# Binder recognition of a bacterial carboxymuconolactone decarboxylase-like domain-containing protein

Target sequence: MPYNYKKQNGELMSVMSQGEKFIHQSPVNDELSALIKLLISKINGCHYCVDIHKKELKELGVTQMKIDEVLSFRHLDLFTDQEKVTLEFAEMLNSIKDFKKFEIIDRLKSFYDEEQIIDLVFVVNQINGWNRLNIISDRL

Starting minibinder: GEEELKKFLEKYYPEKEDRDLILRLYRRGVEKGDEKLANYVDIMAYAHPYFKEEIIEEARKILEEEEAND

In silico complex, binder last:
């Protein structure tokens, strides 16, 4: 039987779960954090995480059209200006090696205080952690 | 605490049976002074949706064992 970290590593699951608890108790809206998680999961190619966060968004009452169109967020009025800048930031941060246009931080400050901007960074960290764990776990 | 856990469960655990199971386990940990059990539940429930099925399965198993010893 392949190693299954979700069943066999309670300490790792506790660490990941504490991260989720932090996000849930932060000022970052649950719908917005789930949109970030869906976007990043699609970019990183974690099919398991894509399915998970599509389901999460449906449970939160987000329309199927908004869920299906998350990669096109820049071009659609389905997404608010706040959602557009937030998803753009998440996408740029996900490619940290290439992240050089820090002007986006000034755009974020129209919607967020500095603490909230760091909370958004943590959402991206968490979803990358899940993406990496599940991409590798699926190939064991 | 319990109030924050309840709010999270109402939002992310649509089945009443699942919410009741998790809260029952949390309360049992609190009532017995078992901080490890109470903290375990109050952390792992938030692994939604990645660990939801596992926490429900584990909560049921723990409660069955606890009640067999009552």
């Amino acid at each position: 039987m392949p190693y299954n970290y979700k069943k066999q590593n309670g300490e790792l699951m506790s660490v990941m779960s504490q991260g989720e608890k932090f996000i849930h108790q932060s000022p970052v809206n649950d719908e917005l954090s789930a949109l970030i998680k869906l976007l990043i999961s699609k970019i990183n190619g974690c099919h398991y995480c894509v399915d998970i966060h599509k389901k999460e968004l449906k449970e939160l009452g987000v329309t199927q059209m908004k869920i299906d169109e998350v990669l096109s967020f820049r071009h659609l009025d389905l997404f608010t200006d706040q959602e557009k800048v937030t998803l753009e930031f998440a996408e740029m941060l996900n490619s940290i090696k290439d992240f050089k246009k820090f002007e986006i931080i000034d755009r974020l400050k129209s919607f967020y205080d500095e603490e909230q901007i760091i909370d958004l960074v943590f959402v991206v960290n968490q979803i990358n952690g899940w993406n990496r764990l599940n991409i590798i776990s699926d190939r064991l | 605490g319990e109030e924050e856990l309840k709010k999270f469960l109402e939002k992310y655990y649509p089945e009443k049976e699942d919410r009741d199971l998790i809260l029952r386990l949390y309360r049992r940990g609190v009532e017995k002074g078992d901080e490890k059990l109470a903290n375990y539940v109050d952390i792992m429930a938030y692994a939604h949706p990645y660990f939801k099925e596992e926490i429900i399965e584990e909560a049921r198993k723990i409660l069955e064992e606890e009640e067999a010893n009552d």

All structures and binding effects described here were predicted by computation, and none is an experimental result.

## The third helix and the chain's end

The first design put phenylalanine in place of the binder's Asp42 and threonine in place of Ile43. Asp42 had formed a salt bridge and a backbone hydrogen bond with the target's Lys21, while Ile43 had rested on Ser17 and Gln18. The result was a predicted loss against the parent, the best design so far, which stayed unchanged. Thr43 kept the same partners, but Phe42 merely leaned on Lys21, so the missing charge pair was a plausible cause.

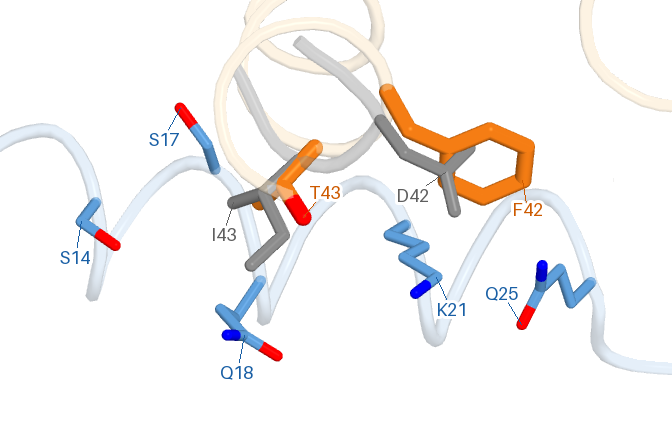
Phenylalanine in place of Asp42 and threonine in place of Ile43 near the target's Ser17, Gln18 and Lys21, with old side chains gray, new ones orange and target residues blue. In every panel, a dashed line is a polar contact in that particular model; the text follows the consensus of the predictions, so the two can differ.

Design 2 had histidine in place of Ile43, beside the target's Ser17 and Gln18, and tryptophan in place of Lys52, which had grazed Glu59. A large predicted loss followed. No reliable binding arrangement emerged, leaving it unclear which ring was harder to accommodate.

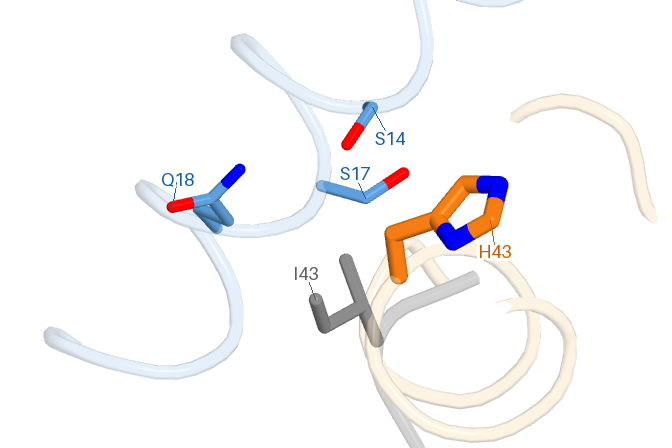
Histidine in place of Ile43, laid onto the parent's pose, with the target's Ser14, Ser17 and Gln18.

Design 3 placed methionine instead of Glu58 and glutamine instead of the terminal Asp70, neither of which had steadily touched the target. This brought a predicted gain, and the design became the parent. The new residues also stayed off the target. Elsewhere, the binder's Tyr12 moved its hydrogen bond from the target's Glu56 to Asp30, and Tyr40 and Ile43 reached Ser14. The contacts did not explain the gain, though removing negative charge from an acidic binder may have helped.

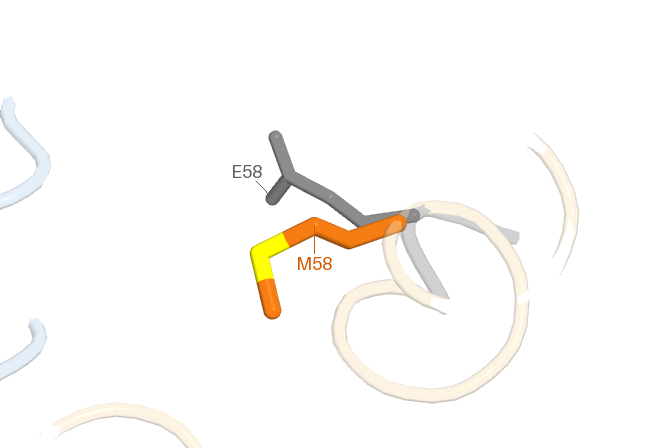
Methionine in place of Glu58, with no target residue close enough to draw.

## Position 50 and the residues leading up to it

Design 4 carried asparagine in place of both Tyr40 and Tyr50, leucine in place of Ile43 and phenylalanine in place of Tyr46. Tyr40 had touched the target's Ser14, Ile43 Ser14 and Gln18, and Tyr46 Glu20, Lys21 and His24. Tyr50 had nestled among Tyr48, Cys49, Ile52, His53 and Trp130, hydrogen-bonding to His53. The predicted loss was large, and the complex could not be modelled with confidence. Asparagine was probably too small to fill Tyr50's largely nonpolar pocket, although the other edits may have contributed.

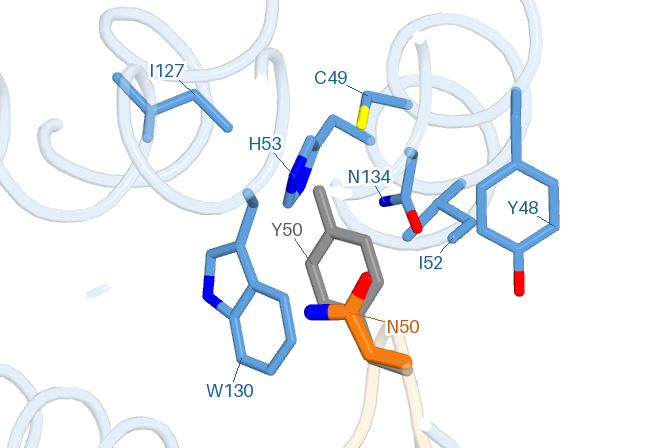
Asparagine in place of Tyr50, with the target's Tyr48, Cys49, Ile52, His53 and Trp130.

In design 5, leucine stood in place of Ile43, histidine in place of both Pro49 and the pocket residue Tyr50, and valine in place of Phe51. Ile43 had met the target's Ser14 and Gln18, Pro49 had brushed Ile52 and Glu56, and Phe51 had covered Tyr5, Lys6, Met13 and Trp130. Together they gave a large predicted loss. His49 packed more closely, but Leu43 kept only Gln18, His50 lost Tyr48, Cys49 and His53, and Val51 lost Tyr5 and Trp130. The smaller side chains at 50 and 51 seemed to leave hydrophobic surface uncovered.

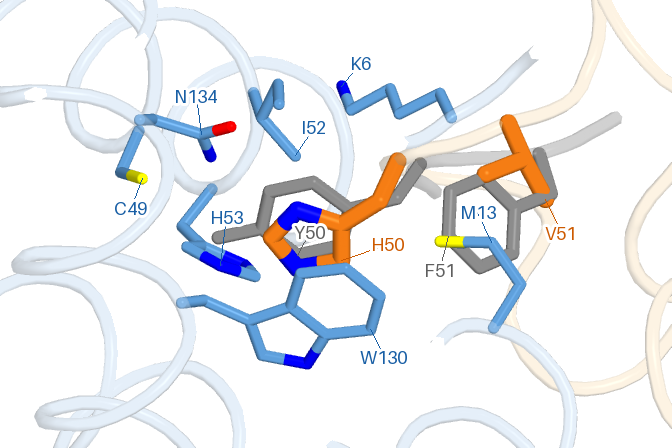
Histidine in place of Tyr50 and valine in place of Phe51, with the target's Lys6, Met13, Ile52, His53 and Trp130.

## The contacts around the target's Lys21 and His53

Design 6 combined lysine in place of both Glu4 and Val30, glutamate in place of Asp42 and asparagine in place of Ile43. Glu4 had hydrogen-bonded to the target's Gln25, Asp42 had paired with Lys21, and Ile43 had lain on Ser14 and Gln18; Val30 had no steady partner. The outcome was a large predicted loss. Glu42 preserved the salt bridge, but Lys4 touched Gln25 without a hydrogen bond and Asn43 only skimmed the surface. Keeping the charge pair was apparently not enough.

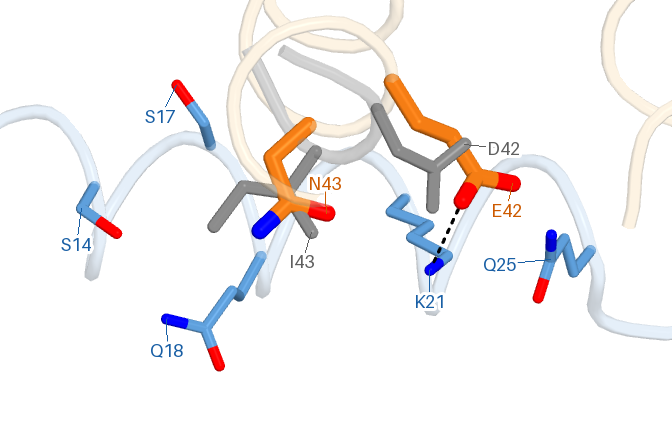
Asparagine in place of Ile43 and glutamate in place of Asp42, with the target's Ser14, Ser17, Gln18 and Lys21.

Design 7 used serine in place of Asp42, the partner of the target's Lys21, and lysine in place of Tyr50, which had sat against His53 and Trp130. Predicted binding suffered a large loss, with no trustworthy pose. Serine could not form a salt bridge, and lysine probably suited the pocket poorly, offering a charged, flexible chain where a flat ring had been.

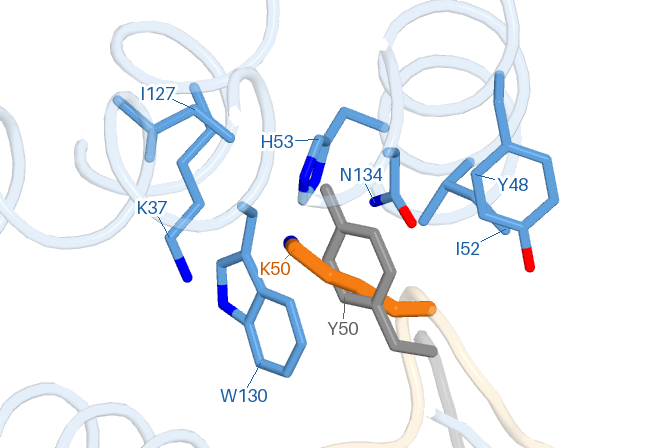
Lysine in place of Tyr50, with the target's Tyr48, Ile52, His53 and Trp130.

Serine in place of Asp42 returned in design 8, with arginine in place of Tyr46. Both original residues had contacted the target's Lys21, and Tyr46 had also covered Glu20 and His24. A large predicted loss resulted, and the binder's placement was uncertain. Removing an acid and adding a base beside Lys21 may have turned attraction into repulsion.

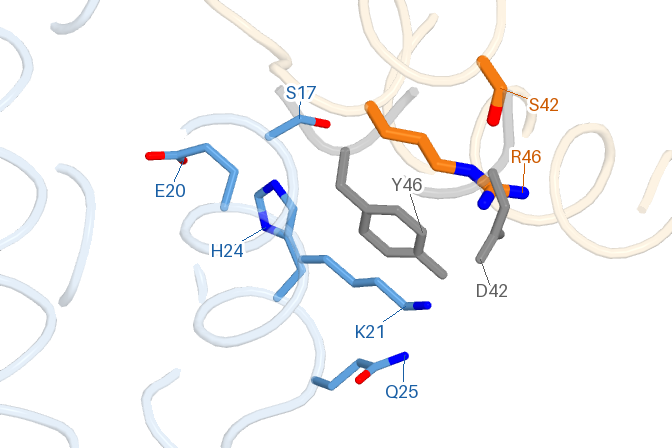
Arginine in place of Tyr46 and serine in place of Asp42, with the target's Glu20, Lys21 and His24.

Design 9 introduced histidine in place of both Glu4 and Pro49, and phenylalanine in place of both Asp42 and Tyr50. Glu4 had bonded to the target's Gln25, Asp42 to Lys21 and Tyr50 to His53, while Pro49 had grazed Ile52 and Glu56. This was a large predicted loss, without a dependable model of the complex. Phenylalanine lacks tyrosine's hydrogen-bonding hydroxyl, but the accompanying edits prevented any estimate of that group's worth.

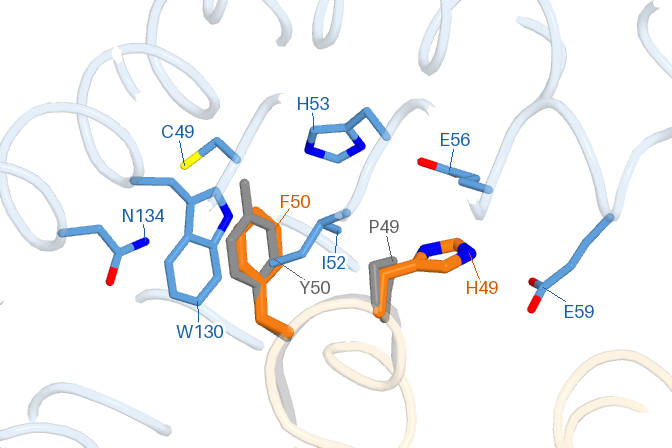
Phenylalanine in place of Tyr50 and histidine in place of Pro49, with the target's Ile52, His53, Glu56 and Trp130.

## The first helix and its partners on the third

Design 10 had glutamate in place of Lys11, which had formed a salt bridge with the target's Asp30, and isoleucine in place of Pro49, which had lightly touched Ile52 and Glu56. Predicted binding was essentially unchanged, and the parent was retained. Glu11 lost steady contact, whereas Ile49 settled against Ile52 and Glu56. Either the salt bridge mattered little or the added packing offset its removal.

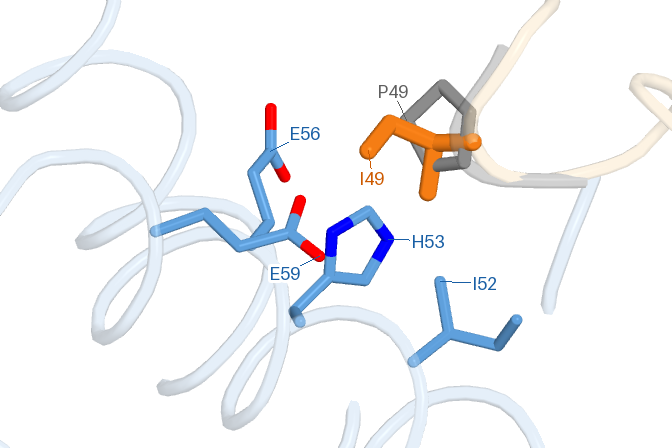
Isoleucine in place of Pro49, with the target's Ile52, His53 and Glu56.

Design 11 put threonine in place of Phe8, which had lain against the target's His24, and asparagine in place of Tyr40, which had rested on Ser14. The pair produced a large predicted loss. Thr8 no longer held the target, Asn40 scarcely reached Ser14, and the binder's Met44 slipped off Met13. The lost rings may have supported the binder's own fold as well as the interface.

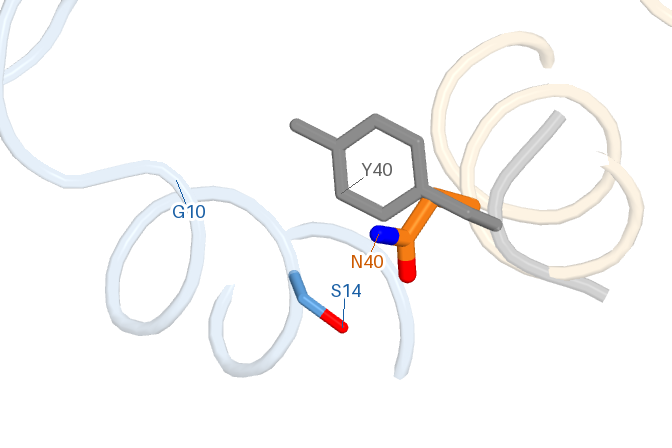
Asparagine in place of Tyr40, with the target's Gly10 and Ser14.

## The surface around the target's Ser17

In design 12, asparagine came in place of Glu4, the hydrogen-bond partner of the target's Gln25, and leucine in place of Ala47, which had sat against Ser17 and Glu20. The predicted loss was large. Asn4 hardly met Gln25. Leu47 reached Met13, Ser17 and Trp130, but the binder's Tyr40 and Ile43 left Ser14. Extra bulk at a close approach may have displaced the helix, despite the new contacts.

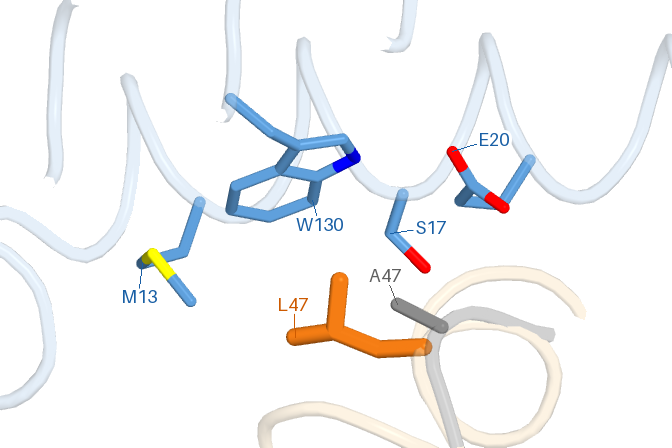
Leucine in place of Ala47, with the target's Met13, Ser17, Glu20 and Trp130.

Design 13 set asparagine in place of Tyr46, histidine in place of Ala47, lysine in place of His48 and tryptophan in place of Tyr50. Tyr46 had covered the target's Glu20, Lys21 and His24, Ala47 had met Ser17 and Glu20, and Tyr50 had filled the His53 pocket; His48 had no lasting contact. A large predicted loss came with no convincing pose. Crowding at 47 or 50 and reduced packing at 46 were all possible causes.

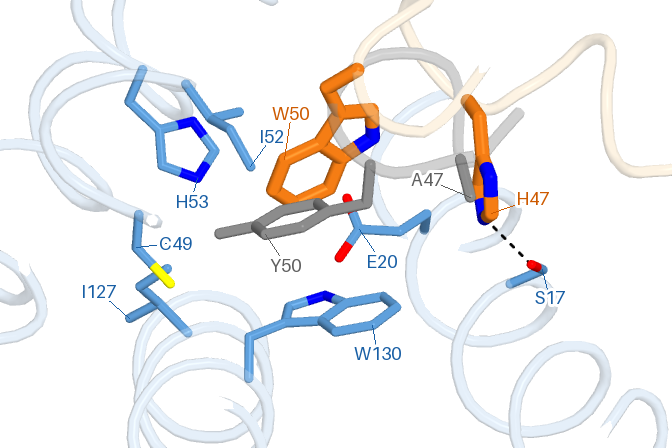
Tryptophan in place of Tyr50 and histidine in place of Ala47, with the target's Ser17, Glu20, His53 and Trp130.

Design 14 paired glutamate in place of Asp42, which had bridged to the target's Lys21, with phenylalanine in place of Ile43, which had touched Ser14 and Gln18. It showed a large predicted loss. Glu42 only brushed Ser17, and Phe43 lost Gln18 while keeping Ser14 and making a backbone hydrogen bond to Ser17. Since glutamate had reached Lys21 in design 6, the bulky ring may have shifted the binder here.

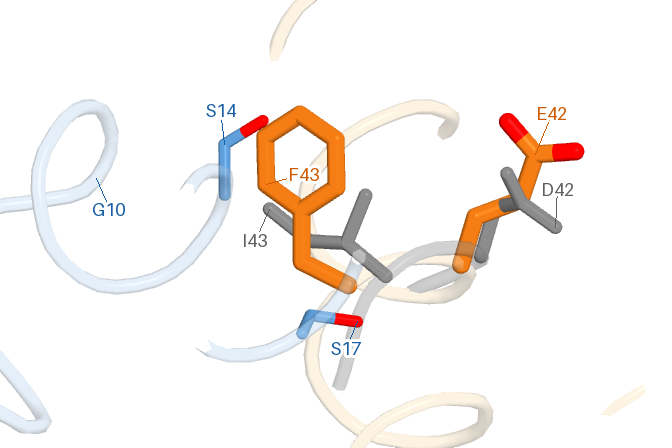
Phenylalanine in place of Ile43 and glutamate in place of Asp42 near the target's Ser14 and Ser17, with the old binder laid onto the new pose.

Design 15 brought serine in place of Glu31, glycine in place of both Ala47 and Pro49, and arginine in place of Lys52. Ala47 had rested on the target's Ser17 and Glu20, and Pro49 had skimmed Ile52 and Glu56; the others lacked steady partners. A predicted gain made this the new parent. Arg52 formed a salt bridge with Glu59, though it lay near the like-charged Lys55. The glycines made little contact, but the binder's Ile43 added Ser17 and Met44 added Ser14. Smaller residues may have let the helix settle closer, although no edit was tested alone.

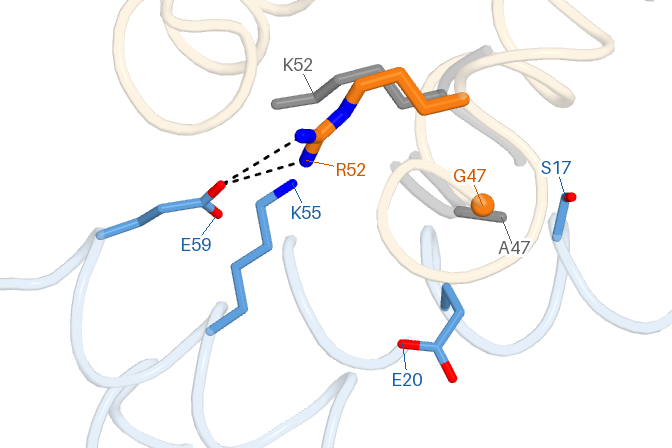
Glycine in place of Ala47 and arginine in place of Lys52, with the target's Ser17, Glu20, Lys55 and Glu59.

## The central patch and the rim near the target's Glu59

Design 16 had serine in place of Ile43, threonine in place of both Met44 and Tyr50, and tyrosine in place of Gly49. Ile43 had spanned the target's Ser14, Ser17 and Gln18, Met44 had covered Met13 and Ser14, Gly49 had grazed Ile52, and Tyr50 had occupied its pocket. The edits caused a large predicted loss. Ser43 hydrogen-bonded to Ser14 and Tyr49 met Glu56, but Thr44 lost Met13, and Thr50 had only Trp130 and a backbone hydrogen bond to Tyr48. The new polar contacts seemingly could not replace the lost packing.

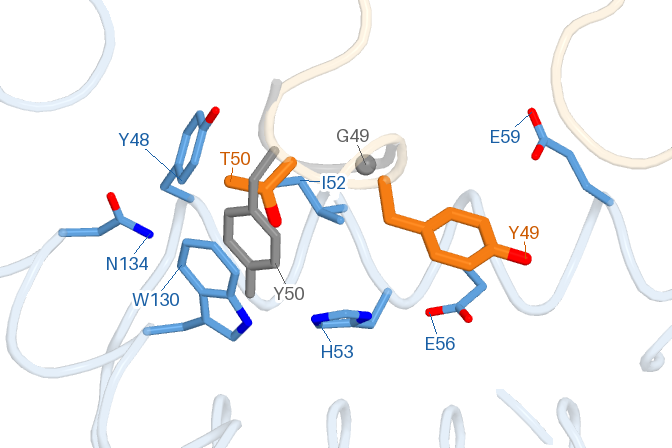
Threonine in place of Tyr50 and tyrosine in place of Gly49, with the target's Tyr48, Ile52, Glu56 and Trp130.

Design 17 carried tyrosine in place of Phe8, glutamate in place of Lys11, phenylalanine in place of Pro14 and threonine in place of Asp42. Phe8 had touched the target's His24, Lys11 Asp30 and Leu60, and Asp42 Lys21, while Pro14, in a loop, had brushed Glu59. The predicted loss was large, and no pose was credible. Glu11 had been tolerated in design 10, which cast more suspicion on the other edits.

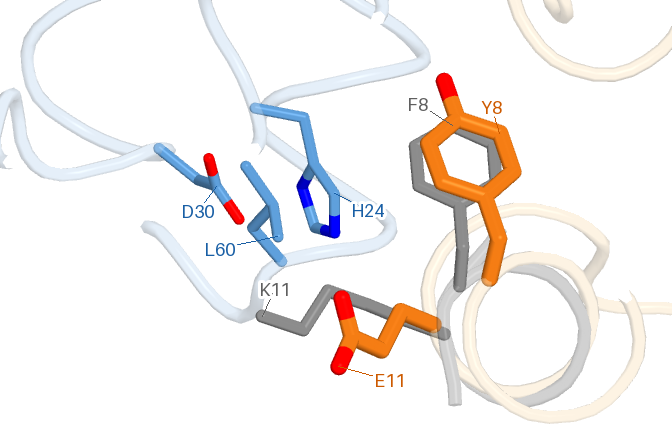
Glutamate in place of Lys11 and tyrosine in place of Phe8, with the target's His24, Asp30 and Leu60.

Design 18 used alanine in place of both Gly29 and His48, and leucine in place of both Arg52 and Glu67. His48 had lightly touched the target's Glu56 and Glu59, and Arg52 had paired with Glu59 close to Lys55; the others had no steady contact. The result was a predicted gain, and these edits were kept. None of the new residues held the target, but the binder's Tyr12 regained its hydrogen bond to Glu56 and Glu54 packed against Lys7. Relief of repulsion from Lys55, or steadier helices, might have contributed; the contacts alone gave no clear explanation.

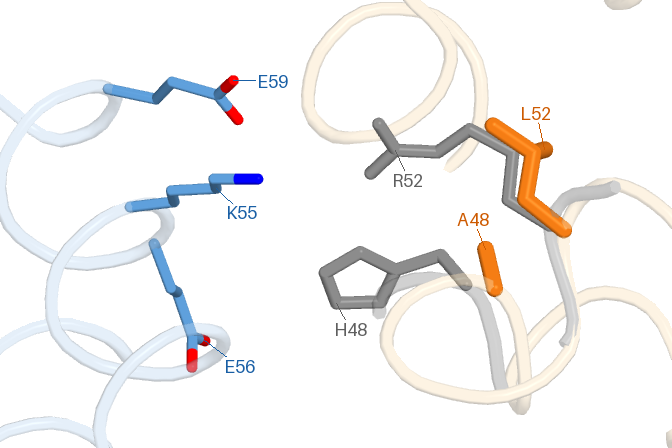
Leucine in place of Arg52 and alanine in place of His48, with the target's Lys55, Glu56 and Glu59.

## The interface as a whole

Design 18 was the best overall, with a large predicted gain over the start and a confidently modelled interface. It had accumulated Ala29, Ser31, Gly47, Ala48, Gly49, Leu52, Met58, Leu67 and Gln70.

Final minibinder: GEEELKKFLEKYYPEKEDRDLILRLYRRAVSKGDEKLANYVDIMAYGAGYFLEEIIEMARKILEEELANQ

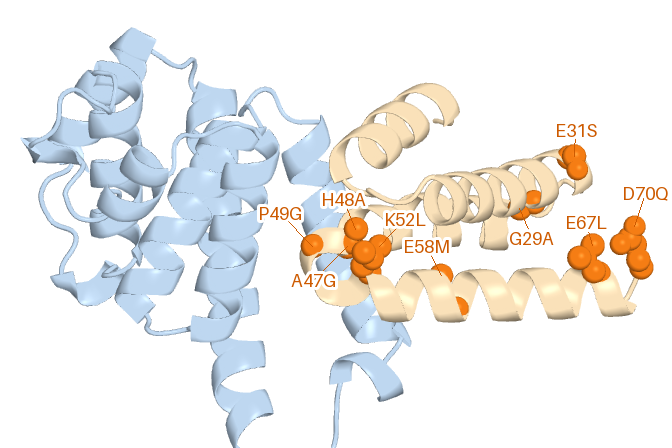
The final complex, with the target pale blue, the binder pale orange and side chains that differ from the start as orange spheres.

The predictions favored keeping the third helix's main contacts: Tyr50 in the target's pocket by His53 and Trp130, Phe51 and Met44 over Met13, Ile43 on Ser17 and Gln18, Tyr46 across Glu20, Lys21 and His24, and Asp42 paired with Lys21. On the first helix, they favored Phe8 against the target's His24 and Glu4 bonded to Gln25. Every design that altered one of these showed a predicted loss, though always with more than one edit. The unedited Tyr12 also held the target's His24, Asp30 and Glu56, while Glu54 and Glu57 paired with Lys7.

Gains came from positions with light or no contact. The predictions favored a very small residue at binder position 47 and tolerated glycine or isoleucine at 49, and the salt bridges from 11 and 52 appeared dispensable. They argued against shrinking the aromatic residues, adding bulk at 47, removing the acid beside the target's Lys21, or exchanging Ile43 for a polar or differently shaped side chain.